# Fitting a nanobody to a mixed surface on a nuclease domain

How can one binder satisfy a surface where greasy side chains lie among polar and charged ones? Nonpolar groups benefit from being covered, while charges need a partner or continued access to water. This is the problem posed by our site on a Phage-Barnase-EndoU-ColicinE5/D-RelE like nuclease 3 domain-containing protein from Eubacteriales.

Target sequence: MNSHDNLFPVGIYNSLFNKILSITLPCGKIYQSGGLHKHISNRHPDCLKYLNSIPDIIDSPDYIGINPHEAKSIELVKKYDSNILVGIKLDLSKNYLYVASLYEISDAKVNRRLHGGRLKPFKKC

Starting nanobody (VHH): DVQLQESGGGLVQAGGSLRLSCAASGSVLDFVYMGWWRQAPGKEREFVARIGSPGYTKLADSVKGRFTISIDSAENTLALQMNRLKPEDTAVYYCFAYDLGYYWGQGTQVTVSS

A model of the two together, with the target as the first chain:
């Protein structure tokens, strides 16, 4: 537990994410910091209502992918009324996974990323 | 290795209230979520409520507006406040916690008489 920030476990990293994406992130708990609410409030305030969906998005995303602009990270996407993307990064100093972002992406963007290979379908077995 | 112990069950008249508690052998804030399922005689287990460590909650439609789930960090317990109880709420209530797997308590009986 990070003693400087309140860290809350919000999900479990599925080892199938590594297999499907050909990456090697650590399997185990994914955390949310106490600052995530403020971060989302500043960047994507209309997505605040999806904060309590983070565990469900991590457990059963519809699509998964790699953010080409972020090393040691993944994207998890789940379709509700809108497509909601959760970005997860590895904290290199403490070696734990955390939710870095939560925002909406359009159907058109999801389709382009699927066709381009950035996103892949995911089905929890 | 995770031990969960329910308490607070009992007999109550319809319209009454009851508060269930669940104590855990580790910190209740270290689980992804904790919650309650229930099982009435002859019926399948039914999800009741869950709460995550940052306070995220989910309740079954059948209990929304009547039940409240919370974490009491001072007592290191999960609580379920059950108001306006109905005979159909009669069941064994099981505490659960989710980390890398599910952990279950042994259950506590709630009986609501008309």
């Amino acid at each position: 537990m990070n003693s400087h920030d309140n860290l809350f476990p919000v999900g479990i990293y599925n080892s199938l994410f590594n297999k499907i994406l050909s990456i090697t992130l650590p399997c185990g708990k994914i955390y949310q910091s106490g600052g995530l609410h403020k971060h989302i409030s500043n960047r994507h305030p209309d997505c605040l209502k999806y904060l309590n969906s983070i565990p469900d998005i991590i457990d059963s995303p519809d699509y998964i992918g790699i953010n080409p602009h972020e090393a040691k990270s993944i994207e998890l996407v789940k379709k509700y009324d809108s497509n909601i993307l959760v970005g997860i990064k590895l904290d290199l100093s403490k070696n734990y996974l955390y939710v870095a972002s939560l925002y909406e992406i359009s159907d058109a963007k999801v389709n382009r990323r699927l066709h381009g290979g950035r996103l892949k379908p995911f089905k929890k077995c | 290795d995770v031990q969960l112990q329910e308490s607070g069950g009992g007999l109550v008249q319809a319209g009454g209230s009851l508060r269930l508690s669940c104590a855990a052998s580790g910190s209740v804030l270290d689980f992804v979520y904790m919650g309650w399922w229930r099982q009435a005689p002859g019926k399948e287990r039914e999800f009741v409520a869950r709460i995550g460590s940052p306070g995220y909650t989910k309740l079954a439609d059948s209990v929304k507006g009547r039940f409240t789930i919370s974490i009491d960090s001072a007592e290191n317990t999960l609580a379920l406040q059950m108001n306006r109880l109905k005979p159909e709420d009669t069941a064994v209530y099981y505490c659960f916690a989710y980390d890398l797997g599910y952990y279950w308590g042994q259950g506590t009986q709630v009986t609501v008489s008309s």

All structures and outcomes here are computed predictions, and measured binding could differ. Residues are numbered sequentially along each chain, not by an antibody scheme.

At the start, the nanobody's CDR1 loop lays V32 against target strand residues V10, G11 and I12. In CDR2, Y56 meets target Q32, L51 and N52, while R50 pairs with target D56. In CDR3, Y98 and L100 rest on target I12, and D99 pairs with target K29. Every mutation is in the nanobody, and each variant is built on and compared with the baseline, the best design so far.

## The three loops and the target's strands

What happens with F31→I, a smaller hydrophobic side chain in CDR1?

Result: Predicted affinity rises, and this variant becomes the baseline. Either side chain only grazes target P9, so direct contact does not explain the gain. The loop may settle differently: nanobody D30 gains a salt bridge to target K29 and a hydrogen bond to target Y31, while nanobody S53 lets go of target P9.

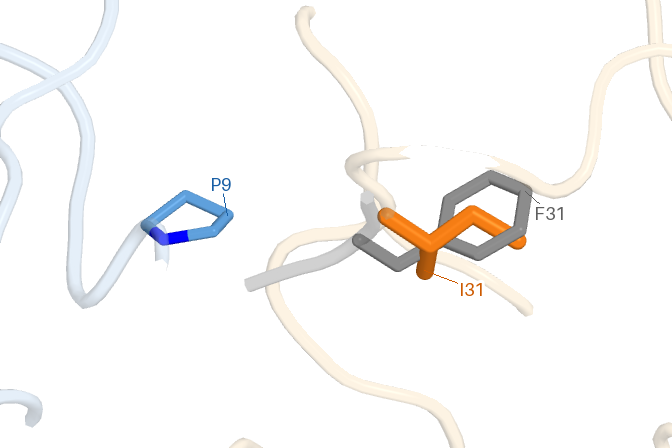
F31→I beside target P9, with the old side chain gray, the new one orange and target residues blue. Here and below, any dashes link polar atoms that lie close in one sampled model; the text goes by what most predictions agree on, which may be fewer bonds.

What if V32→R + Y56→R + D99→E changes all three loops together?

Result: Predicted binding is greatly reduced, and the baseline stays. The old residues supply packing around target V10 and L51 and a salt bridge to target K29, whereas the variant cannot be placed reliably. Burying arginines on nonpolar surface may be costly, but no single mutation can be blamed.

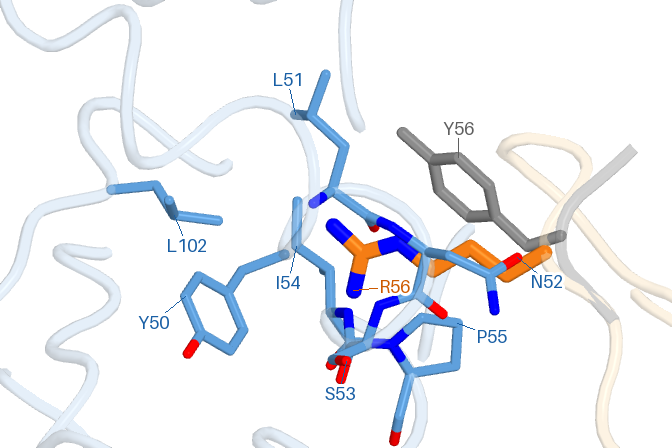
Y56→R, with the variant overlaid on the earlier design's pose, near target L51, N52 and P55.

How does CDR3 respond to Y98→R, which trades a ring for a positive charge?

Result: The mutation is predicted to boost binding and is carried forward. Like tyrosine, arginine lies against target I12, plausibly through its hydrocarbon stem. Nanobody R50 gains contact with target P55, but other contacts disappear, leaving the cause unclear.

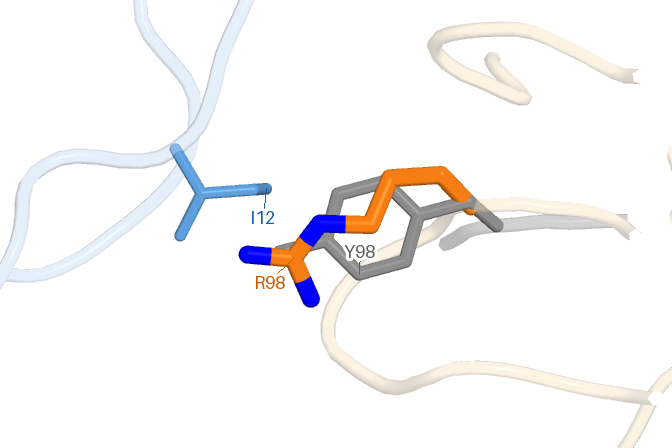
Y98→R beside target I12.

What does a large aromatic do at the same position, in R98→W?

Result: Predicted affinity falls sharply, so R98 stays. Arginine rests on target I12, but the tryptophan variant has no dependable pose to compare. Its rigid double ring may be too broad for the space.

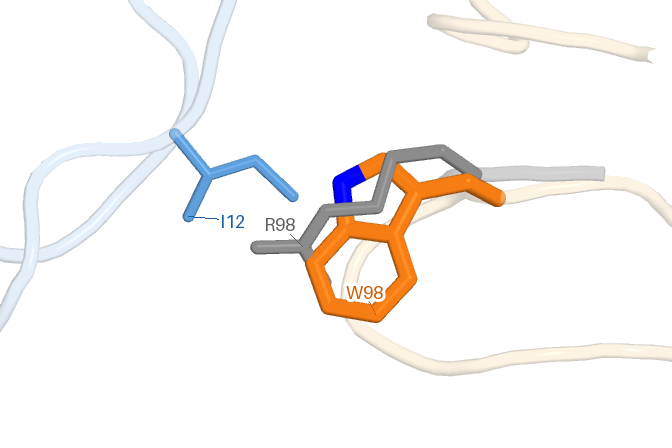
R98→W beside target I12.

Does a negative charge farther along CDR3, Y102→E, make a difference?

Result: Predicted binding is essentially unchanged, and Y102 is retained. Glutamate could in principle pair with target K124, but it only brushes that lysine, as tyrosine does.

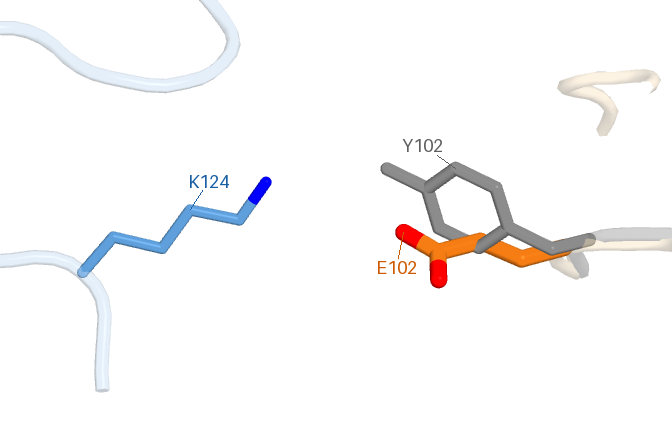
Y102→E near target K124.

## CDR2 at the helix, CDR3 at target K29

What follows when Y56→G removes a CDR2 side chain?

Result: This is predicted to impair binding and is not kept. Tyrosine contacts target V10, Q32, L51, N52 and P55, with a hydrogen bond to that glutamine. Glycine has only a faint contact with target N52, so lost packing is a likely cause.

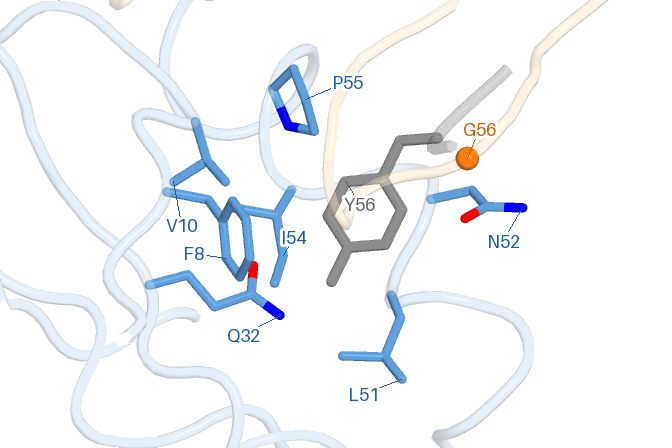
Y56→G among target V10, Q32, L51, N52 and P55.

What comes of redistributing charge across CDR2 and CDR3 with T57→K + D99→G + L100→E?

Result: Predicted affinity falls steeply, and the baseline holds. Position 57 hardly meets target N52 either way. G99 gives up the salt bridge to target K29, and E100 finds no lasting partner where leucine rested on that lysine. Losing both contacts probably matters, although the mutations are not tested separately.

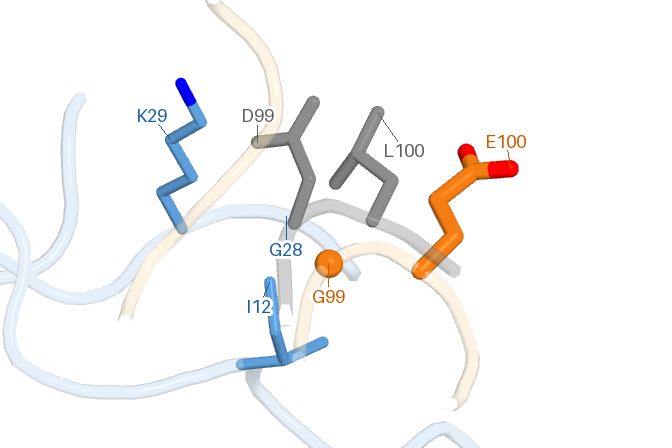
L100→E and D99→G near target I12, G28 and K29.

How does Y56→R behave on its own?

Result: Predicted binding is reduced, so tyrosine remains. Arginine keeps the hydrogen bond to target Q32 and adds one to the backbone of target L51, but loses the packing against target V10, Q32 and L51. An extra polar bond apparently does not replace a ring on this partly nonpolar surface.

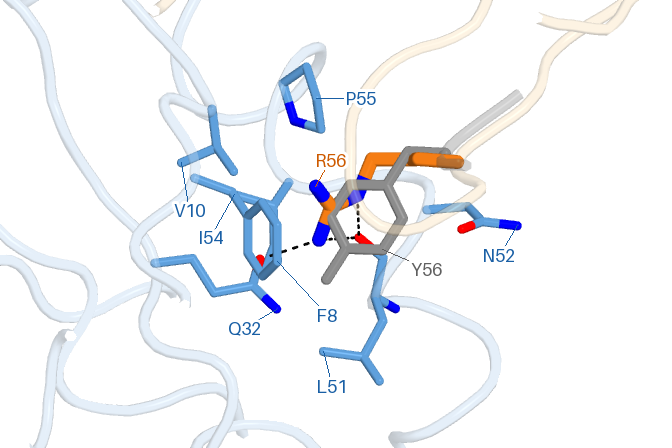
Y56→R among target V10, Q32, L51, N52 and P55.

What about shrinking side chains in CDR1 and CDR2 and enlarging one in CDR3, with I31→V + S53→G + L100→F?

Result: The combination is predicted to improve binding, and all three mutations enter the baseline. Position 31 still only skims target P9, and G53 gives up most of serine's contact with target F8. Where leucine met only target K29, F100 covers target I12, G28 and K29, and nanobody R98 gains a salt bridge to target D59. The ring's wider coverage is a plausible contributor, but its share is not isolated.

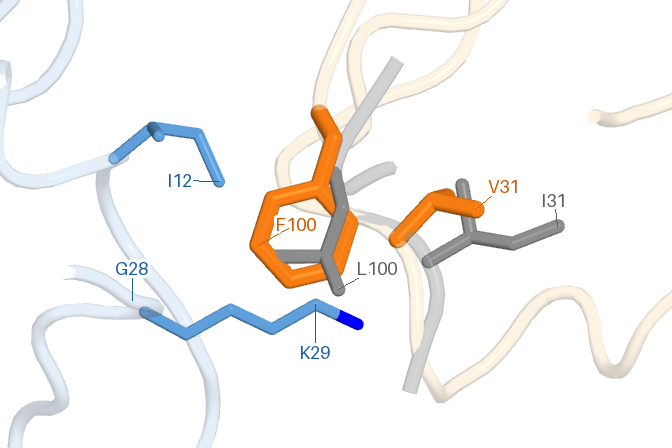
L100→F and I31→V, with target I12, G28 and K29.

## CDR3 near target D59

What happens if R98→M keeps a long, flexible chain but removes its charge?

Result: Predicted affinity falls, and R98 is kept. Arginine lies on target I12 and pairs with target D59, despite the like charge of target K124 nearby. Methionine cannot form that salt bridge and scarcely reaches the isoleucine, so both charge and packing may count.

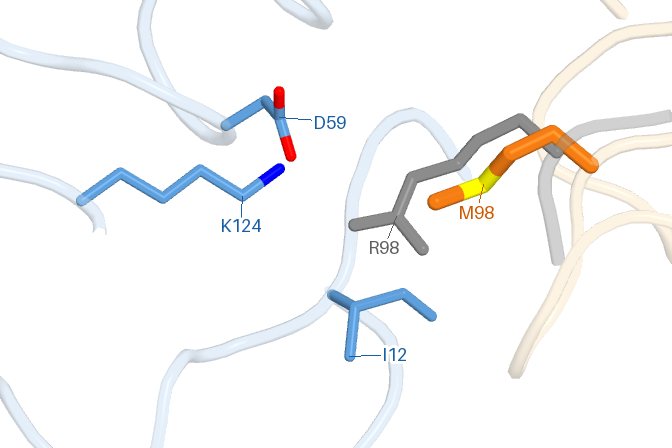
R98→M with target I12, D59 and K124.

And if Y102→F removes just a hydroxyl?

Result: Predicted binding stays about level, and the baseline is unaltered. Tyrosine's hydrogen bond to target D59 gives way to a marginal contact. That bond seems to be worth little, perhaps because water can serve the aspartate equally well.

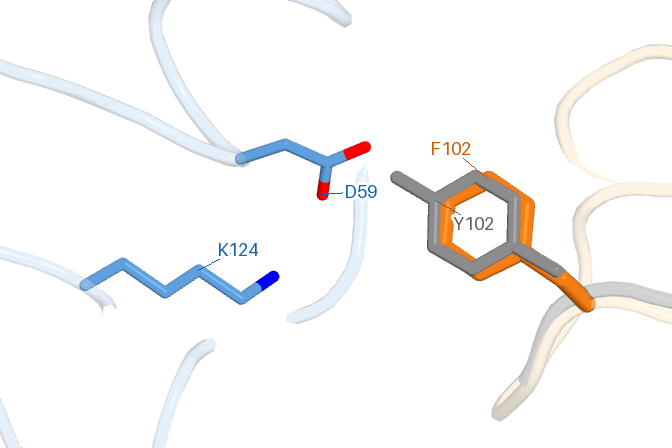
Y102→F near target D59 and K124.

## CDR1 and CDR2 between strand and helix

What does one more carbon do in CDR1, with V32→L?

Result: It is predicted to diminish binding greatly, so valine stays. Valine spans target V10, G11 and I12 on the strand and target P55 on the helix. Leucine keeps the strand and adds target P9 but loses the helix contact, while nanobody R98 comes off target I12. Both side chains are hydrophobic, which points to shape as the difficulty.

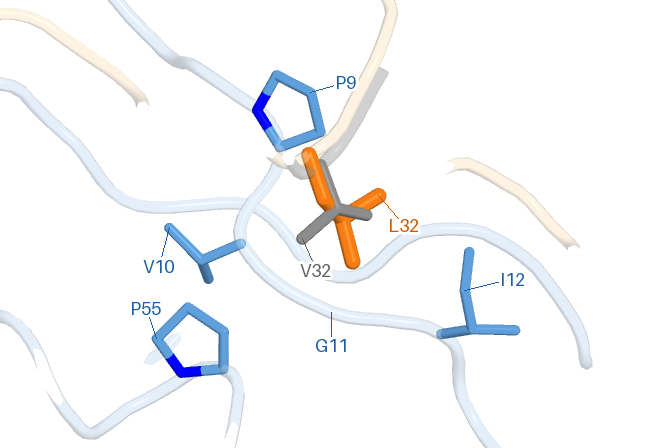
V32→L among target P9, V10, G11, I12 and P55.

How does an aromatic side chain fare there, in V32→Y?

Result: Predicted binding is severely reduced, and the variant is set aside. Valine's seat between strand and helix is replaced by no trustworthy arrangement. Crowding is a reasonable inference, since this side chain lies against target G11, essentially bare backbone.

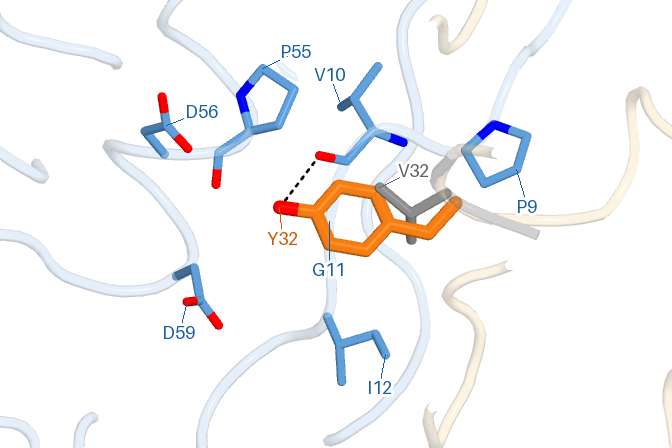
V32→Y with target V10, G11, I12, P55, D56 and D59.

What if P54→L replaces the proline in CDR2?

Result: Predicted binding is improved, and L54 joins the baseline. Proline contacts target F8, while leucine reaches both target F8 and Q32. Nanobody K58 also gains contact with target N52, although nanobody Y56 stops packing against target V10, Q32 and P55. Longer nonpolar reach or a freer backbone could explain the gain.

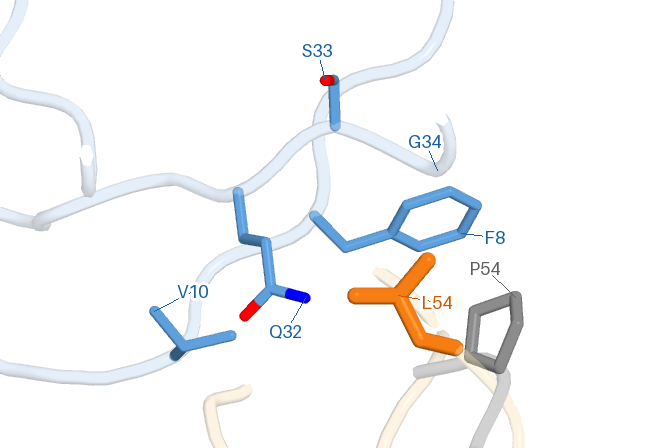
P54→L near target F8, V10, Q32 and G34.

What is the effect of V31→A + R50→W + Y56→W, which trims CDR1 and puts two tryptophans in CDR2?

Result: Predicted affinity falls a long way, and none of the three is kept. Position 31 remains marginal, and W56 adds target H37 to tyrosine's contacts. W50 rests on target N52 but lacks arginine's hydrogen bond to that residue's backbone and its salt bridge to target D56. Nanobody K58 loses its bridge to the same aspartate. Leaving this acid without those partners may be the main cost, though the mutations cannot be separated.

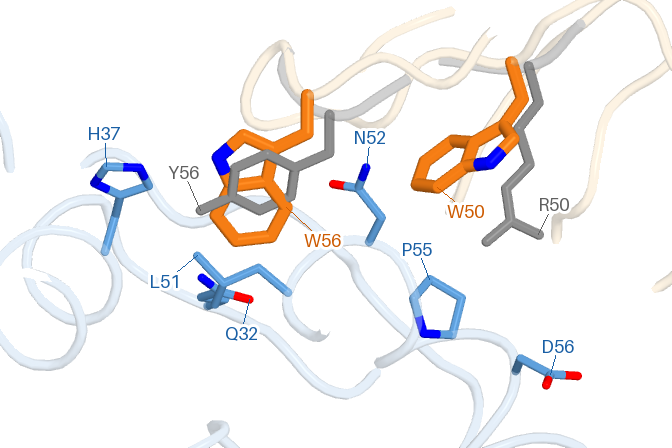
Y56→W and R50→W near target H37, L51, N52 and D56.

## CDR1 around target P9

How does V32→I, another one-carbon extension, compare with valine?

Result: Predicted binding is about the same, and V32 remains. Isoleucine adds target P9 while keeping all of valine's contacts, including target P55. Like valine, and unlike leucine, it branches at the beta carbon, which may be the shape this spot requires.

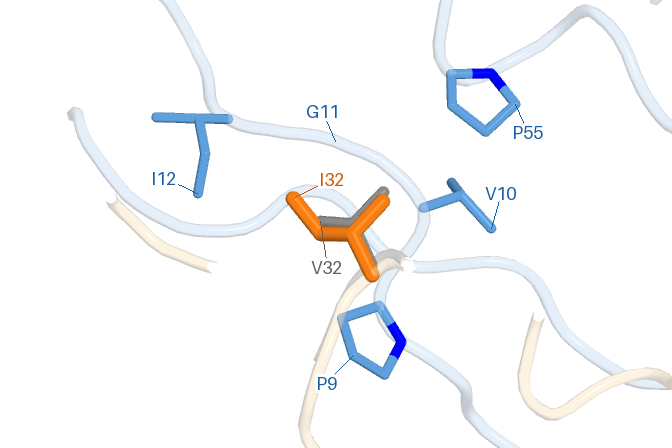
V32→I among target P9, V10, G11, I12 and P55.

What happens when D30→G removes an acidic side chain from CDR1?

Result: Predicted affinity hardly moves, and D30 stays. In this baseline the residue bonds to target K29 through its own backbone, which glycine can do too.

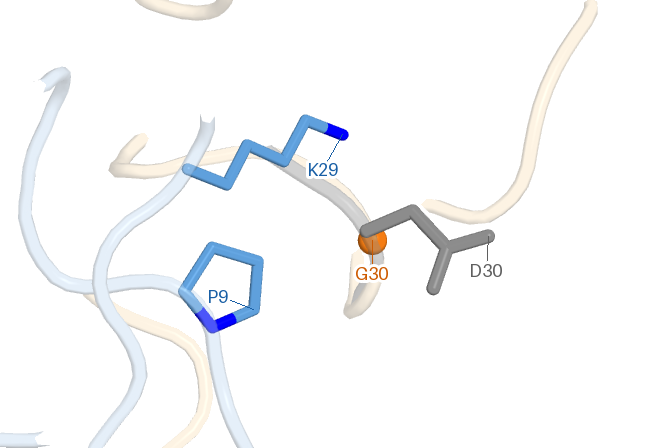
D30→G near target P9 and K29.

What about V31→F, which restores the starting residue?

Result: Predicted binding is effectively unchanged, so V31 is retained. Both residues only graze target P9. The earlier benefit of replacing phenylalanine may be specific to isoleucine or to the surrounding sequence at that stage.

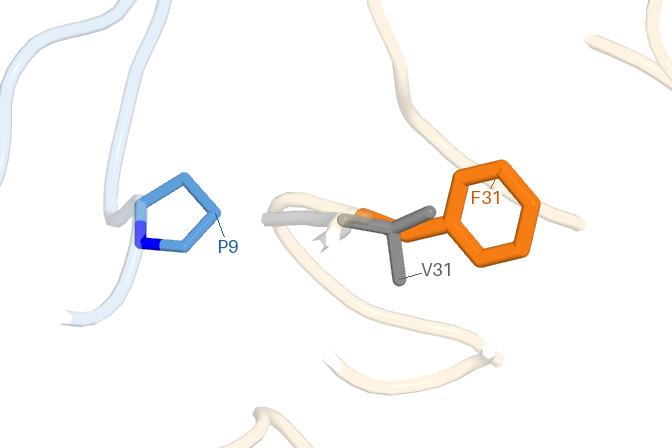
V31→F beside target P9.

## The interface as a whole

The best design carries F31→V + S53→G + P54→L + Y98→R + L100→F. Its predicted binding is greatly improved over the start, and its interface is modelled with confidence.

Final sequence: DVQLQESGGGLVQAGGSLRLSCAASGSVLDVVYMGWWRQAPGKEREFVARIGGLGYTKLADSVKGRFTISIDSAENTLALQMNRLKPEDTAVYYCFARDFGYYWGQGTQVTVSS

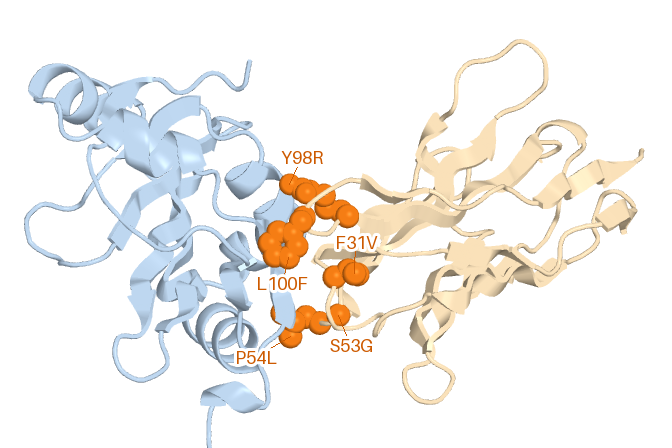
The final complex, with the target pale blue, the nanobody pale orange and side chains that differ from the start as orange spheres.

What, then, does this target want? For packing, the predictions favor a beta-branched valine or isoleucine at nanobody position 32, leucine at 54 against target F8 and Q32, and tyrosine at 56 against target L51 and N52. For charge, they favor arginine at 98, within reach of target D59. With support only from combined mutations, they also favor nanobody F100 over target I12, G28 and K29, nanobody R50 paired with target D56, and nanobody D99 paired with target K29.

Nanobody positions 30, 31 and 102 leave more freedom. The changes to avoid, according to the predictions, are leucine or tyrosine at 32, glycine or arginine at 56, tryptophan or methionine at 98, and combinations that strip target K29 or D56 of their charged partners.